Client: The target is a DUF2218 domain-containing protein from Pseudomonadota: MPAKQAQVSTTHASRYIKRLCKHFAHKVESTWDEQQGVTDFPFGRCVMQADGAQLALHCTADDDTQLERVCWVVTDHLERFSVAVEQGDALSVEWQAA

The starting design is an antibody Fv: VH: EVQLVQSGAEVKKPGSSVKVSCKASGGFQLYRAISWVRQAPGQGLEWMGGIELFMGETNYAQKFQGRVTITADESTSTAYMELSSLRSEDTAVYYCARTFRVGRSLYVDSWGQGTLVTVSS VL: NFMLTQPHSVSESPGKTVTISCTRSSGSIRRYSVYWYQQRPGSAPTTVIYRNNNRASGVPDRFSGSIDSSSNSASLTISGLKTEDEADYYCQSSDLARYTIVFGGGTKLTVL

Backbone model:
């Protein structure tokens, strides 16, 4: 099963997990707690983990086209949220094969 | 192959509204977002706003906030732009285009053919 | 928000080189990539340069793009000018914080 992962440096990982999962929950099954979030898209899945000063992202899908779609949706929202928060992290997500 | 095909030209009176359609051949799943860009006669390109096709989130240029509404219908793979309270200055060709994001940058490509909207009394 | 300023028009003879500037009014030109579009009369724009300096598919290598941080500007350079290059050219950049796309005012290139 195609997968990609990313590690994003931030001291606000739990806050980003909550904001992402709460936002996606308006449309898809998305659940979270202080340390982990899981979002089930029609085209794949993203698991999010707060790990000290890092936000770990793990995306899976049935093929590379759908995997790229999962990664794009997650990246688009995370980076927008990080920039829209004044004086925030201005995060940049770098995906690696998993 | 993916193409954006727009509705035909329209003539409108001041104070009315226009709704332009933009159909994505090949379906919405291949698109991520759609933008609307207009061009008045002899003038430059002006981004009006866009819609992200999964969540349905919209963003509008400040100039058009309150007058423009952008929507999408996944079942027909069609995006719409509605501009209200039309004035003669709104006479323009209206384009839809795919919106792309790479890193922190947004851009448009794969333009529709354009729709002429003429506002005259 | 920000503006992108281009010269209104430029002209040059066939075989020569032109450079079209695009100056960003606020925020660093390096922070967000610049794109260039060509538009011929009666047609939709087409991309010629993406991500500052990459030619789109089918674009001749005499088209090039660059960024100058000191003047906060981007440039489109067309060498070996041909009459078919006569068109309007637009730069484009963005502001992700406000989720906006901004075009320059456009430059009419005349090849004399």
């Amino acid at each position: 099963m195609p997968a990609k992962q990313a590690q994003v440096s931030t001291t606000h990982a739990s806050r980003y997990i909550k904001r992402l999962c709460k936002h996606f929950a308006h449309k898809v099954e998305s659940t979270w707690d202080e340390q982990q979030g899981v979002t089930d898209f029609p085209f794949g899945r993203c698991v999010m983990q707060a790990d000290g000063a890092q936000l770990a992202l793990h995306c899976t899908a049935d093929d590379d086209t759908q995997l790229e779609r999962v990664c794009w949706v997650v990246t688009d929202h995370l980076e927008r949220f990080s920039v829209a928060v004044e004086q925030g992290d201005a995060l940049s997500v770098e995906w690696q094969a998993a | 192959e993916v193409q954006l095909v727009q509705s035909g030209a329209e003539v409108k009176k001041p104070g009315s509204s226009v709704k332009v359609s933009c159909k994505a051949s090949g379906g919405f799943q291949l698109y991520r977002a759609i933008s609307w860009v207009r061009q008045a006669p002899g003038q430059g390109l002006e981004w009006m706003g866009g819609i992200e096709l999964f969540m349905g989130e919209t963003n509008y240029a400040q100039k058009f906030q309150g007058r423009v509404t952008i929507t999408a219908d996944e079942s027909t793979s069609t995006a719409y732009m509605e501009l209200s309270s039309l004035r003669s200055e709104d006479t323009a060709v209206y384009y839809c285009a795919r919106t792309f994001r790479v890193g922190r940058s947004l851009y448009v490509d794969s333009w529709g053919q354009g729709t002429l909207v003429t506002v005259s009394s | 928000n920000f503006m992108l300023t281009q010269p209104h028009s430029v002209s040059e003879s066939p075989g020569k080189t032109v450079t079209i500037s695009c100056t960003r009014s606020s925020g660093s030109i390096r922070r967000y990539s610049v794109y260039w579009y060509q538009q011929r009369p009666g047609s939709a724009p087409t991309t010629v340069i993406y991500r500052n300096n990459n030619r789109a598919s089918g674009v001749p290598d005499r088209f090039s793009g660059s960024i100058d941080s000191s003047s906060n500007s981007a440039s489109l350079t067309i060498s070996g000018l041909k009459t078919e290059d006569e068109a309007d050219y637009y730069c484009q950049s963005s502001d992700l914080a406000r989720y906006t796309i901004v075009f320059g005012g456009g430059t009419k290139l005349t090849v004399l």

How does it sit?

Consultant: Mostly on its heavy chain. I number each chain sequentially and label antibody residues heavy or light; unlabelled residues are the target's. All structures and binding effects here are computed by a prediction model, not measured.

In CDR-H2, heavy Phe54 lies against Val28, Phe41, Pro42, Phe43 and Val73, with heavy Met55 alongside, while heavy Glu57 reaches His23, His77 and Arg80. CDR-H1 meets Arg69 and Trp72, and heavy Arg101 in CDR-H3 pairs with Asp76 and Glu79. CDR-L3 rests on Arg80 and Val83.

Client: What happens with heavy Arg32 to Phe and heavy Met55 to Gln?

Consultant: The arginine rests on Trp72, the methionine on His23, Phe24 and Lys27. The pair scores far below the start, our baseline. The model cannot place this antibody reliably; a polar amide may suit the methionine's site poorly, but neither mutation is isolated.

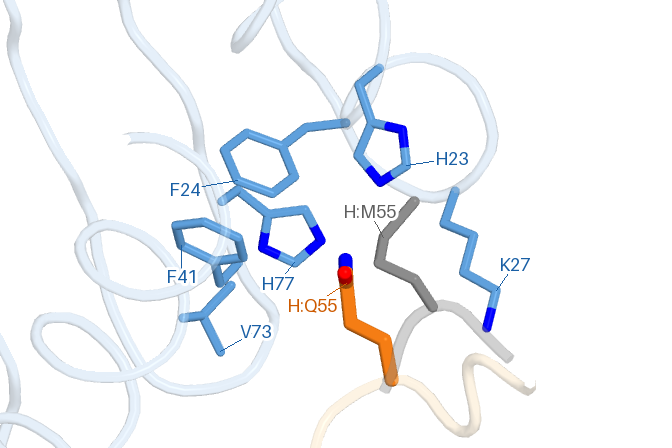
Heavy Met55 to Gln near His23, Phe24 and Lys27, with the old side chain gray, the new one orange and target residues blue. Dashes in these pictures mark polar contacts in a single prediction; some don't hold up in repeat predictions, and the text doesn't count them.

Client: And heavy Arg32 to Glu, heavy Met55 to Asp, heavy Asn59 to Gln and light Leu96 to Phe?

Consultant: Besides the same two sites, this involves Arg80, which heavy Asn59 grazes and light Leu96 leans on. The set is predicted to diminish binding sharply. No dependable structure emerges to help divide the blame.

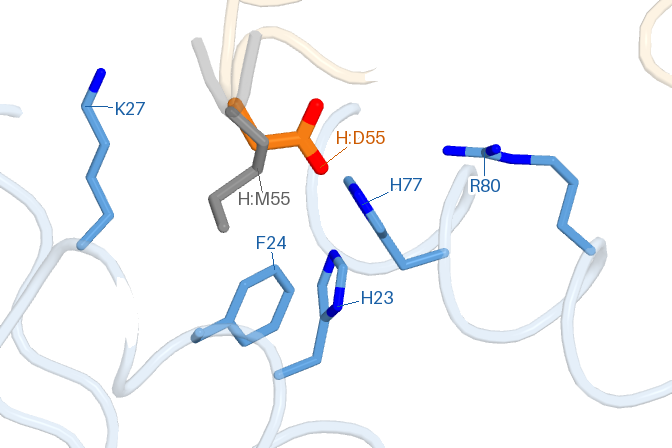
Heavy Met55 to Asp, overlaid on the earlier pose, near His23, Phe24 and Lys27.

Client: What about heavy Met55 to Asp alone?

Consultant: This isolates the side chain touching His23, Phe24 and Lys27. By the model, the variant is much less likely to bind, and its placement is uncertain. A short, charged group probably cannot replace flexible, nonpolar packing beside Phe24.

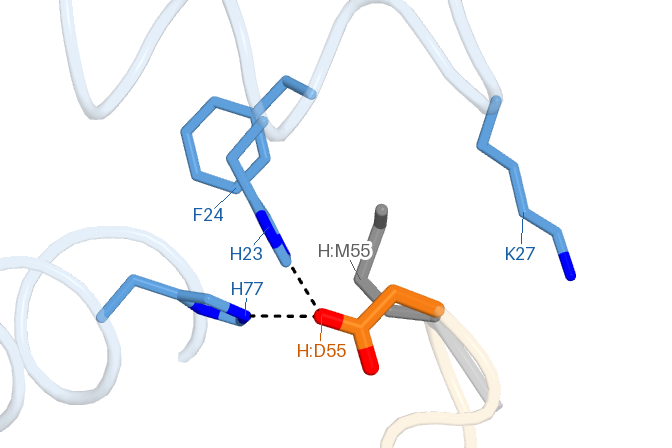
Heavy Met55 to Asp beside His23, Phe24, Lys27 and His77.

Client: Heavy Arg32 to Tyr?

Consultant: The arginine's partner is Trp72. This step scores level with the baseline and is not kept. Tyrosine retains Trp72, touches Arg69 and hydrogen-bonds to Glu68, so extra contacts need not bring a better prediction.

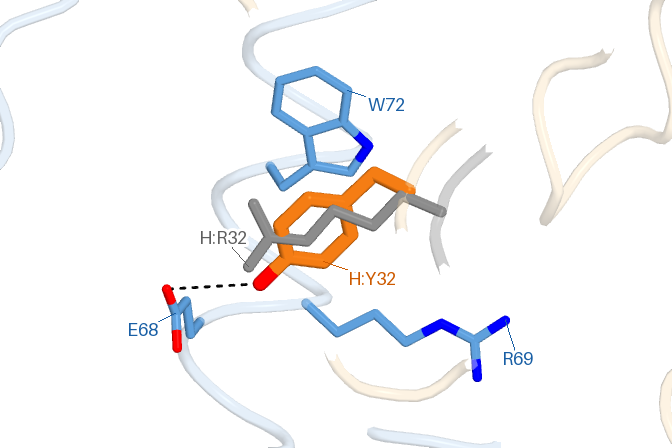
Heavy Arg32 to Tyr with Glu68, Arg69 and Trp72.

Client: Heavy Phe54 to Glu?

Consultant: The ring covers the nonpolar patch around Phe41 and Phe43, and the residue has a backbone hydrogen bond to Lys27. The mutation is predicted to boost binding greatly and becomes the baseline. The antibody shifts: the glutamate touches Trp72 and Val73 and forms a salt bridge with Arg69. Heavy Met55 takes over Phe41 and Val73, and heavy Gly56 the bond to Lys27. The gain plausibly comes from adding a charge pair while neighbours fill in for the ring.

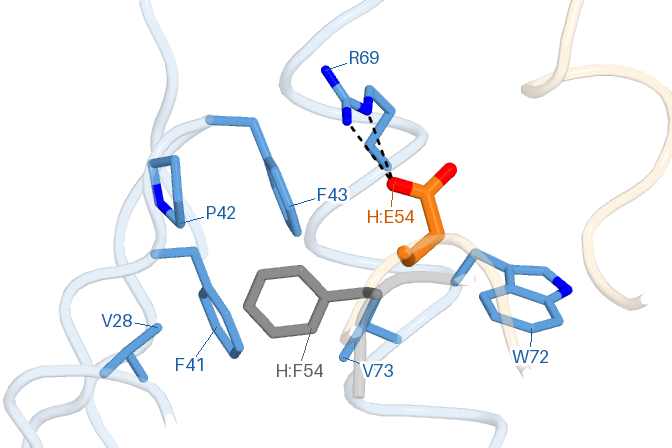
Heavy Phe54 to Glu among Phe41, Phe43, Arg69 and Trp72.

Client: How about heavy Gln29 to Asp, heavy Glu52 to Val, heavy Glu54 to Ala and heavy Met55 to Leu?

Consultant: Heavy Gln29 and heavy Glu54 meet Arg69, heavy Glu52 meets Trp72, and heavy Met55 spans Phe24 and Phe41. Predicted binding is about unchanged, so the baseline stays. Leucine contacts Phe24, Phe41 and Phe43, suggesting that another nonpolar residue can serve there. New backbone hydrogen bonds involving Arg69 may offset its lost salt bridge.

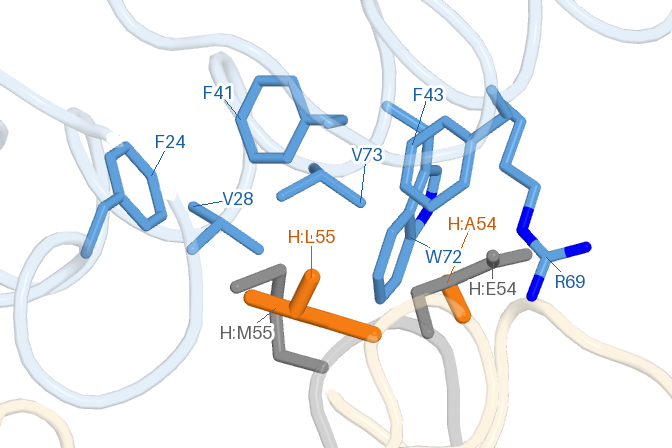
Heavy Met55 to Leu and heavy Glu54 to Ala near Phe24, Phe41, Arg69 and Trp72.

Client: Heavy Glu54 to Asp, heavy Gly56 to Ala, heavy Arg101 to Glu and light Leu96 to Ile?

Consultant: The heavy residues engage Arg69, Lys27 and the Asp76–Glu79 pair, respectively; the leucine starts out by Arg80. The combination is predicted to destabilize the complex severely, leaving no trustworthy arrangement. An acid facing two acids is a plausible cause, though not an isolated one.

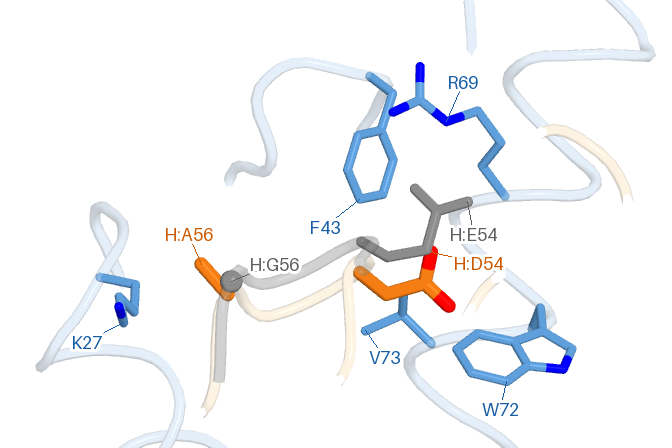
Heavy Glu54 to Asp and heavy Gly56 to Ala, overlaid on the earlier pose, near Lys27 and Arg69.

Client: Heavy Tyr31 to Val with heavy Gly56 to Val?

Consultant: The tyrosine has no consistent target contact, and the glycine's backbone bonds to Lys27. This variant scores above the baseline, and both mutations carry forward. Heavy Val56 keeps that bond, heavy Val31 finds no steady partner, and heavy Gln29 leaves Arg69. The contacts do not explain the gain.

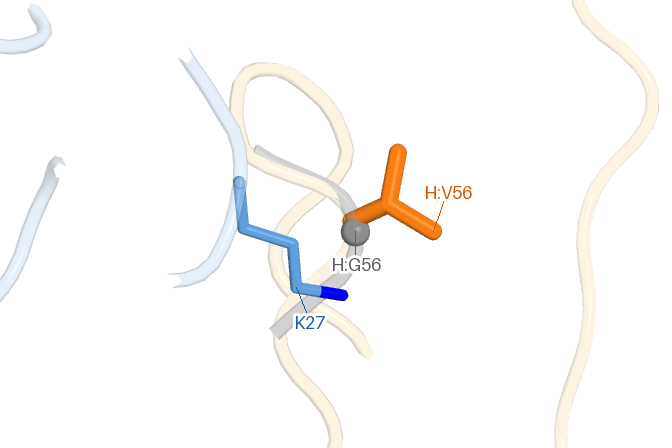
Heavy Gly56 to Val beside Lys27.

Client: What does heavy Arg101 to Leu do?

Consultant: The arginine forms salt bridges with Asp76 and Glu79 and touches Arg80. The variant is predicted to bind much worse. Leucine merely rests against Asp76, probably leaving these acids short of a positive partner.

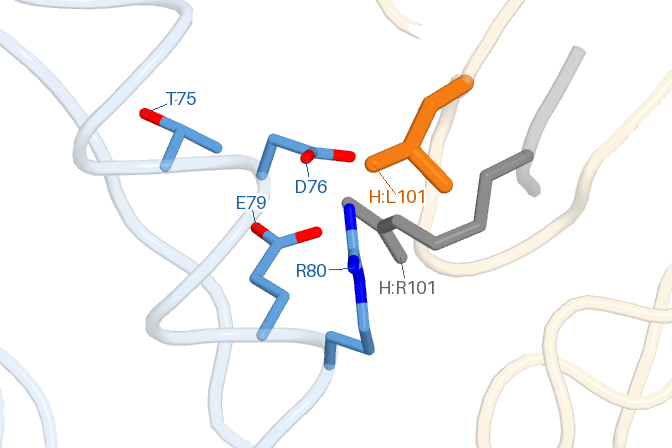
Heavy Arg101 to Leu with Asp76, Glu79 and Arg80.

Client: And heavy Arg101 to Tyr?

Consultant: The same salt bridges are involved, and the step scores far below the baseline. Tyrosine touches Asp76 and hydrogen-bonds to Glu79, but a neutral donor apparently cannot replace the charge in this pose.

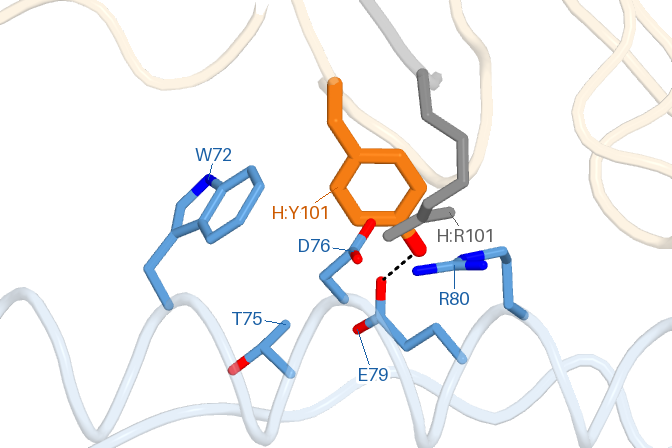
Heavy Arg101 to Tyr with Trp72, Asp76 and Glu79.

Client: Heavy Glu57 to Asn, heavy Arg104 to Lys, light Arg31 to Glu and light Tyr99 to Arg?

Consultant: Heavy Glu57 hydrogen-bonds to His23 and His77 and pairs with Arg80, which light Tyr99 brushes. Heavy Arg104 touches Val83, and light Arg31 bonds to that valine's backbone. The model makes binding far less likely and settles on no clear placement. Several polar links may fail together.

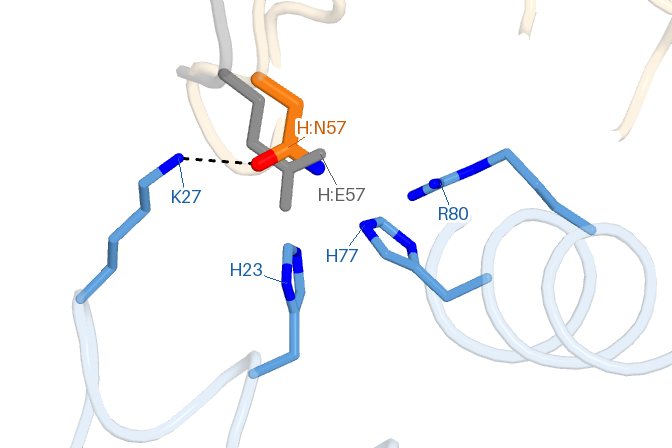
Heavy Glu57 to Asn near His23, His77 and Arg80.

Client: Heavy Arg32 to Met with heavy Arg101 to Tyr?

Consultant: The first arginine lies on Trp72, and the second pairs with Asp76 and Glu79. Together the mutations are predicted to diminish binding greatly. Methionine reaches Glu68, Arg69 and Trp72, and tyrosine lies along the helix from Trp72 to Glu79. Broader packing seemingly does not make up for the salt bridges.

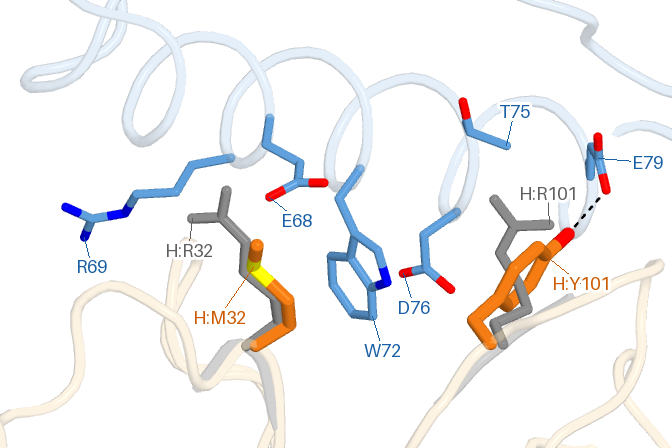
Heavy Arg101 to Tyr and heavy Arg32 to Met near Trp72, Asp76 and Glu79, with the old binder overlaid on the new pose.

Client: Heavy Glu52 to Leu, heavy Leu53 to Val, heavy Glu54 to Phe and heavy Arg101 to Leu?

Consultant: Heavy Glu52 touches Trp72, heavy Leu53 has no regular partner, and the other two hold the salt bridges to Arg69, Asp76 and Glu79. The set is predicted to bind better and becomes the baseline. The pose shifts, with heavy Phe54 back on the nonpolar patch and heavy Leu101 against Asp76. Heavy Arg32 now forms a salt bridge with Asp76, which may explain why heavy Leu101, costly alone, is tolerated here. No single mutation can take the credit.

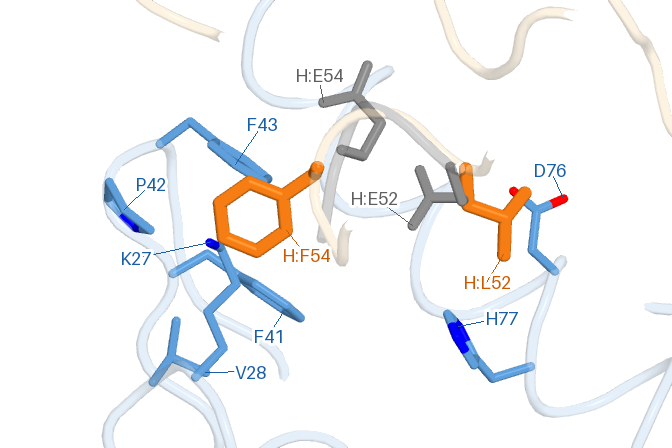
Heavy Glu54 to Phe and heavy Glu52 to Leu near Phe41, Phe43, Asp76 and His77.

Client: Heavy Arg32 to Leu and light Ala97 to Ser?

Consultant: The arginine holds Trp72 and Asp76, while the alanine skims Arg80 and Val83. This pair is predicted to destabilize the complex substantially. Serine touches Val83, and leucine keeps the arginine's packing without its salt bridge, making the lost charge the likelier cause.

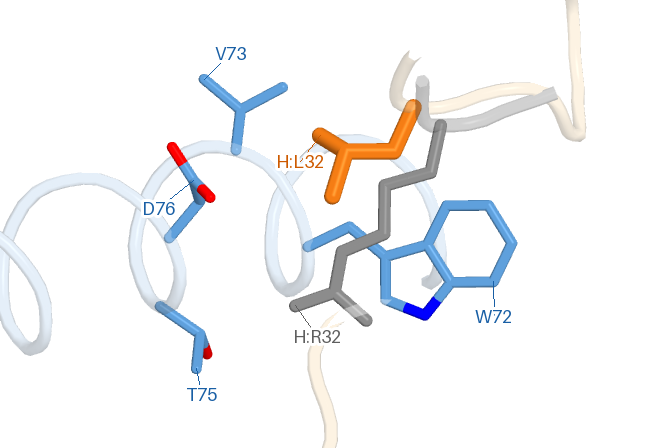
Heavy Arg32 to Leu beside Trp72 and Asp76.

Client: Heavy Glu57 to Pro?

Consultant: The glutamate hydrogen-bonds to His23 and His77. Proline scores far below it, with no reliable bound structure. It cannot make those side-chain bonds and may also distort the loop.

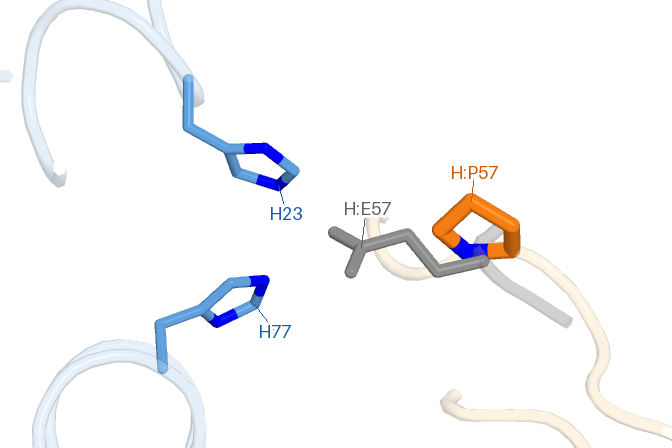
Heavy Glu57 to Pro beside His23 and His77.

Client: Heavy Gln29 to Leu, heavy Arg32 to Pro, heavy Leu52 to Asn and heavy Val56 to Gly?

Consultant: The glutamine touches Thr65 and the arginine Trp72 and Asp76; the leucine grazes Asp76 and His77, the valine Lys27. The variant is predicted to bind worse and is set aside. Proline keeps Trp72 but loses Asp76. New packing, by heavy Leu30 on Thr65 and heavy Phe100 on Trp72, may cushion that loss.

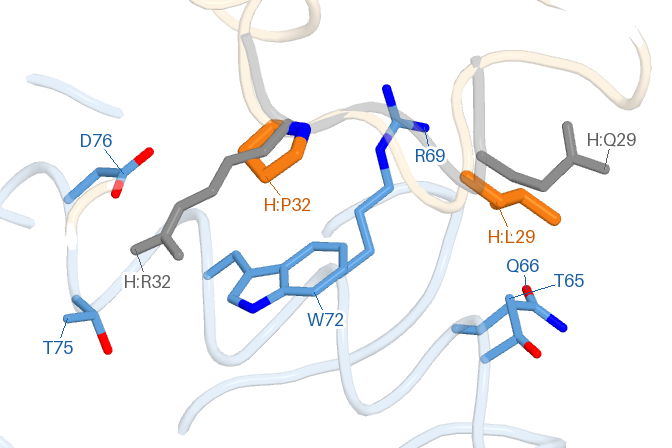
Heavy Gln29 to Leu and heavy Arg32 to Pro near Thr65, Trp72 and Asp76.

Client: Heavy Leu52 to Val, heavy Phe54 to Leu, heavy Gly103 to Ala and heavy Arg104 to Tyr?

Consultant: The leucine and glycine make only glancing contacts. The phenylalanine covers the nonpolar patch, and the arginine lies across Glu79, Val83, Ala90 and Leu91. By the model, this variant is much less likely to bind. Tyrosine keeps the arginine's packing partners, but heavy Leu54 covers less of the patch and heavy Arg32 loses Asp76. Either loss could contribute.

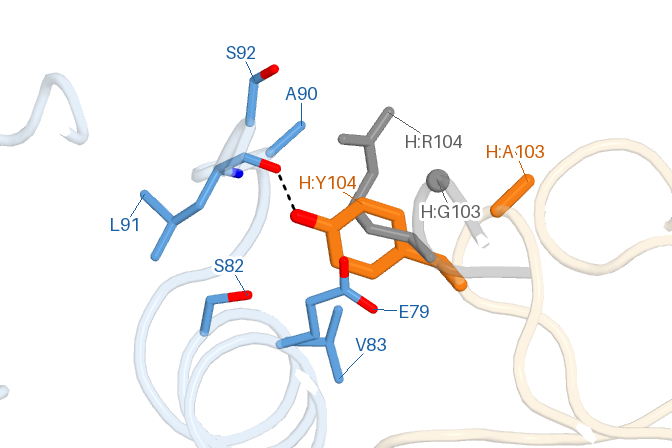
Heavy Arg104 to Tyr and heavy Gly103 to Ala near Glu79, Val83, Ala90 and Leu91.

Client: Heavy Arg32 to Val and light Tyr99 to Gln?

Consultant: The arginine engages Trp72 and Asp76, and the tyrosine Arg80. The pair scores far below the baseline. Glutamine adds a hydrogen bond to Arg80 and valine preserves the packing, so the missing Asp76 salt bridge is again the suspect.

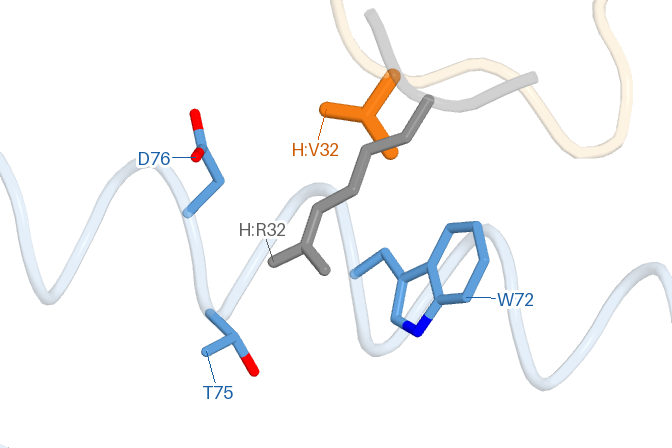
Heavy Arg32 to Val with Trp72, Thr75 and Asp76.

Client: Which design ranks highest overall?

Consultant: The current baseline, which scores far above the start and has a confidently predicted interface. Its differences are all in the heavy chain: Tyr31 to Val, Glu52 to Leu, Leu53 to Val, Gly56 to Val and Arg101 to Leu.

Its sequence is: VH: EVQLVQSGAEVKKPGSSVKVSCKASGGFQLVRAISWVRQAPGQGLEWMGGILVFMVETNYAQKFQGRVTITADESTSTAYMELSSLRSEDTAVYYCARTFLVGRSLYVDSWGQGTLVTVSS VL: NFMLTQPHSVSESPGKTVTISCTRSSGSIRRYSVYWYQQRPGSAPTTVIYRNNNRASGVPDRFSGSIDSSSNSASLTISGLKTEDEADYYCQSSDLARYTIVFGGGTKLTVL

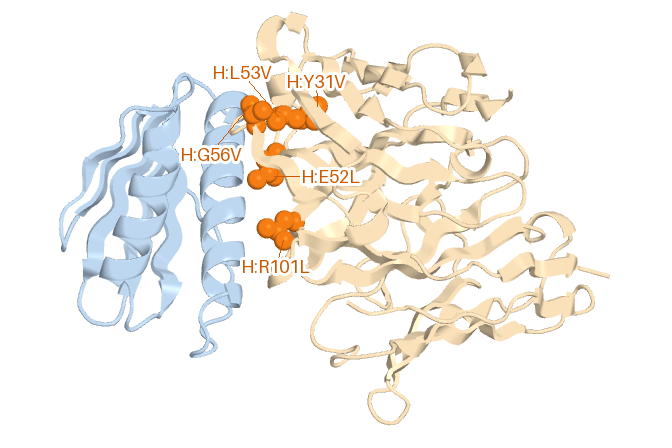
The whole final complex, target pale blue and binder pale orange, with side chains that differ from the start as orange spheres.

Client: So what does this target want from a binder?

Consultant: The predictions favor a positive charge beside Asp76, from heavy Arg101 or heavy Arg32 depending on the pose. They also favor a nonpolar side chain at heavy 55 against Phe24, and heavy Glu57 bonding to His23 and His77. Heavy 54 has two options, depending on its neighbours: phenylalanine on the Phe41–Phe43 patch, or glutamate paired with Arg69. Heavy Arg104, light Leu96 and light Tyr99 cover the region around Glu79, Arg80 and Val83, though their individual worth is not isolated.

The predictions argue against aspartate at heavy 55, proline at heavy 57, and trading the Asp76 salt bridge for packing unless another residue takes it over.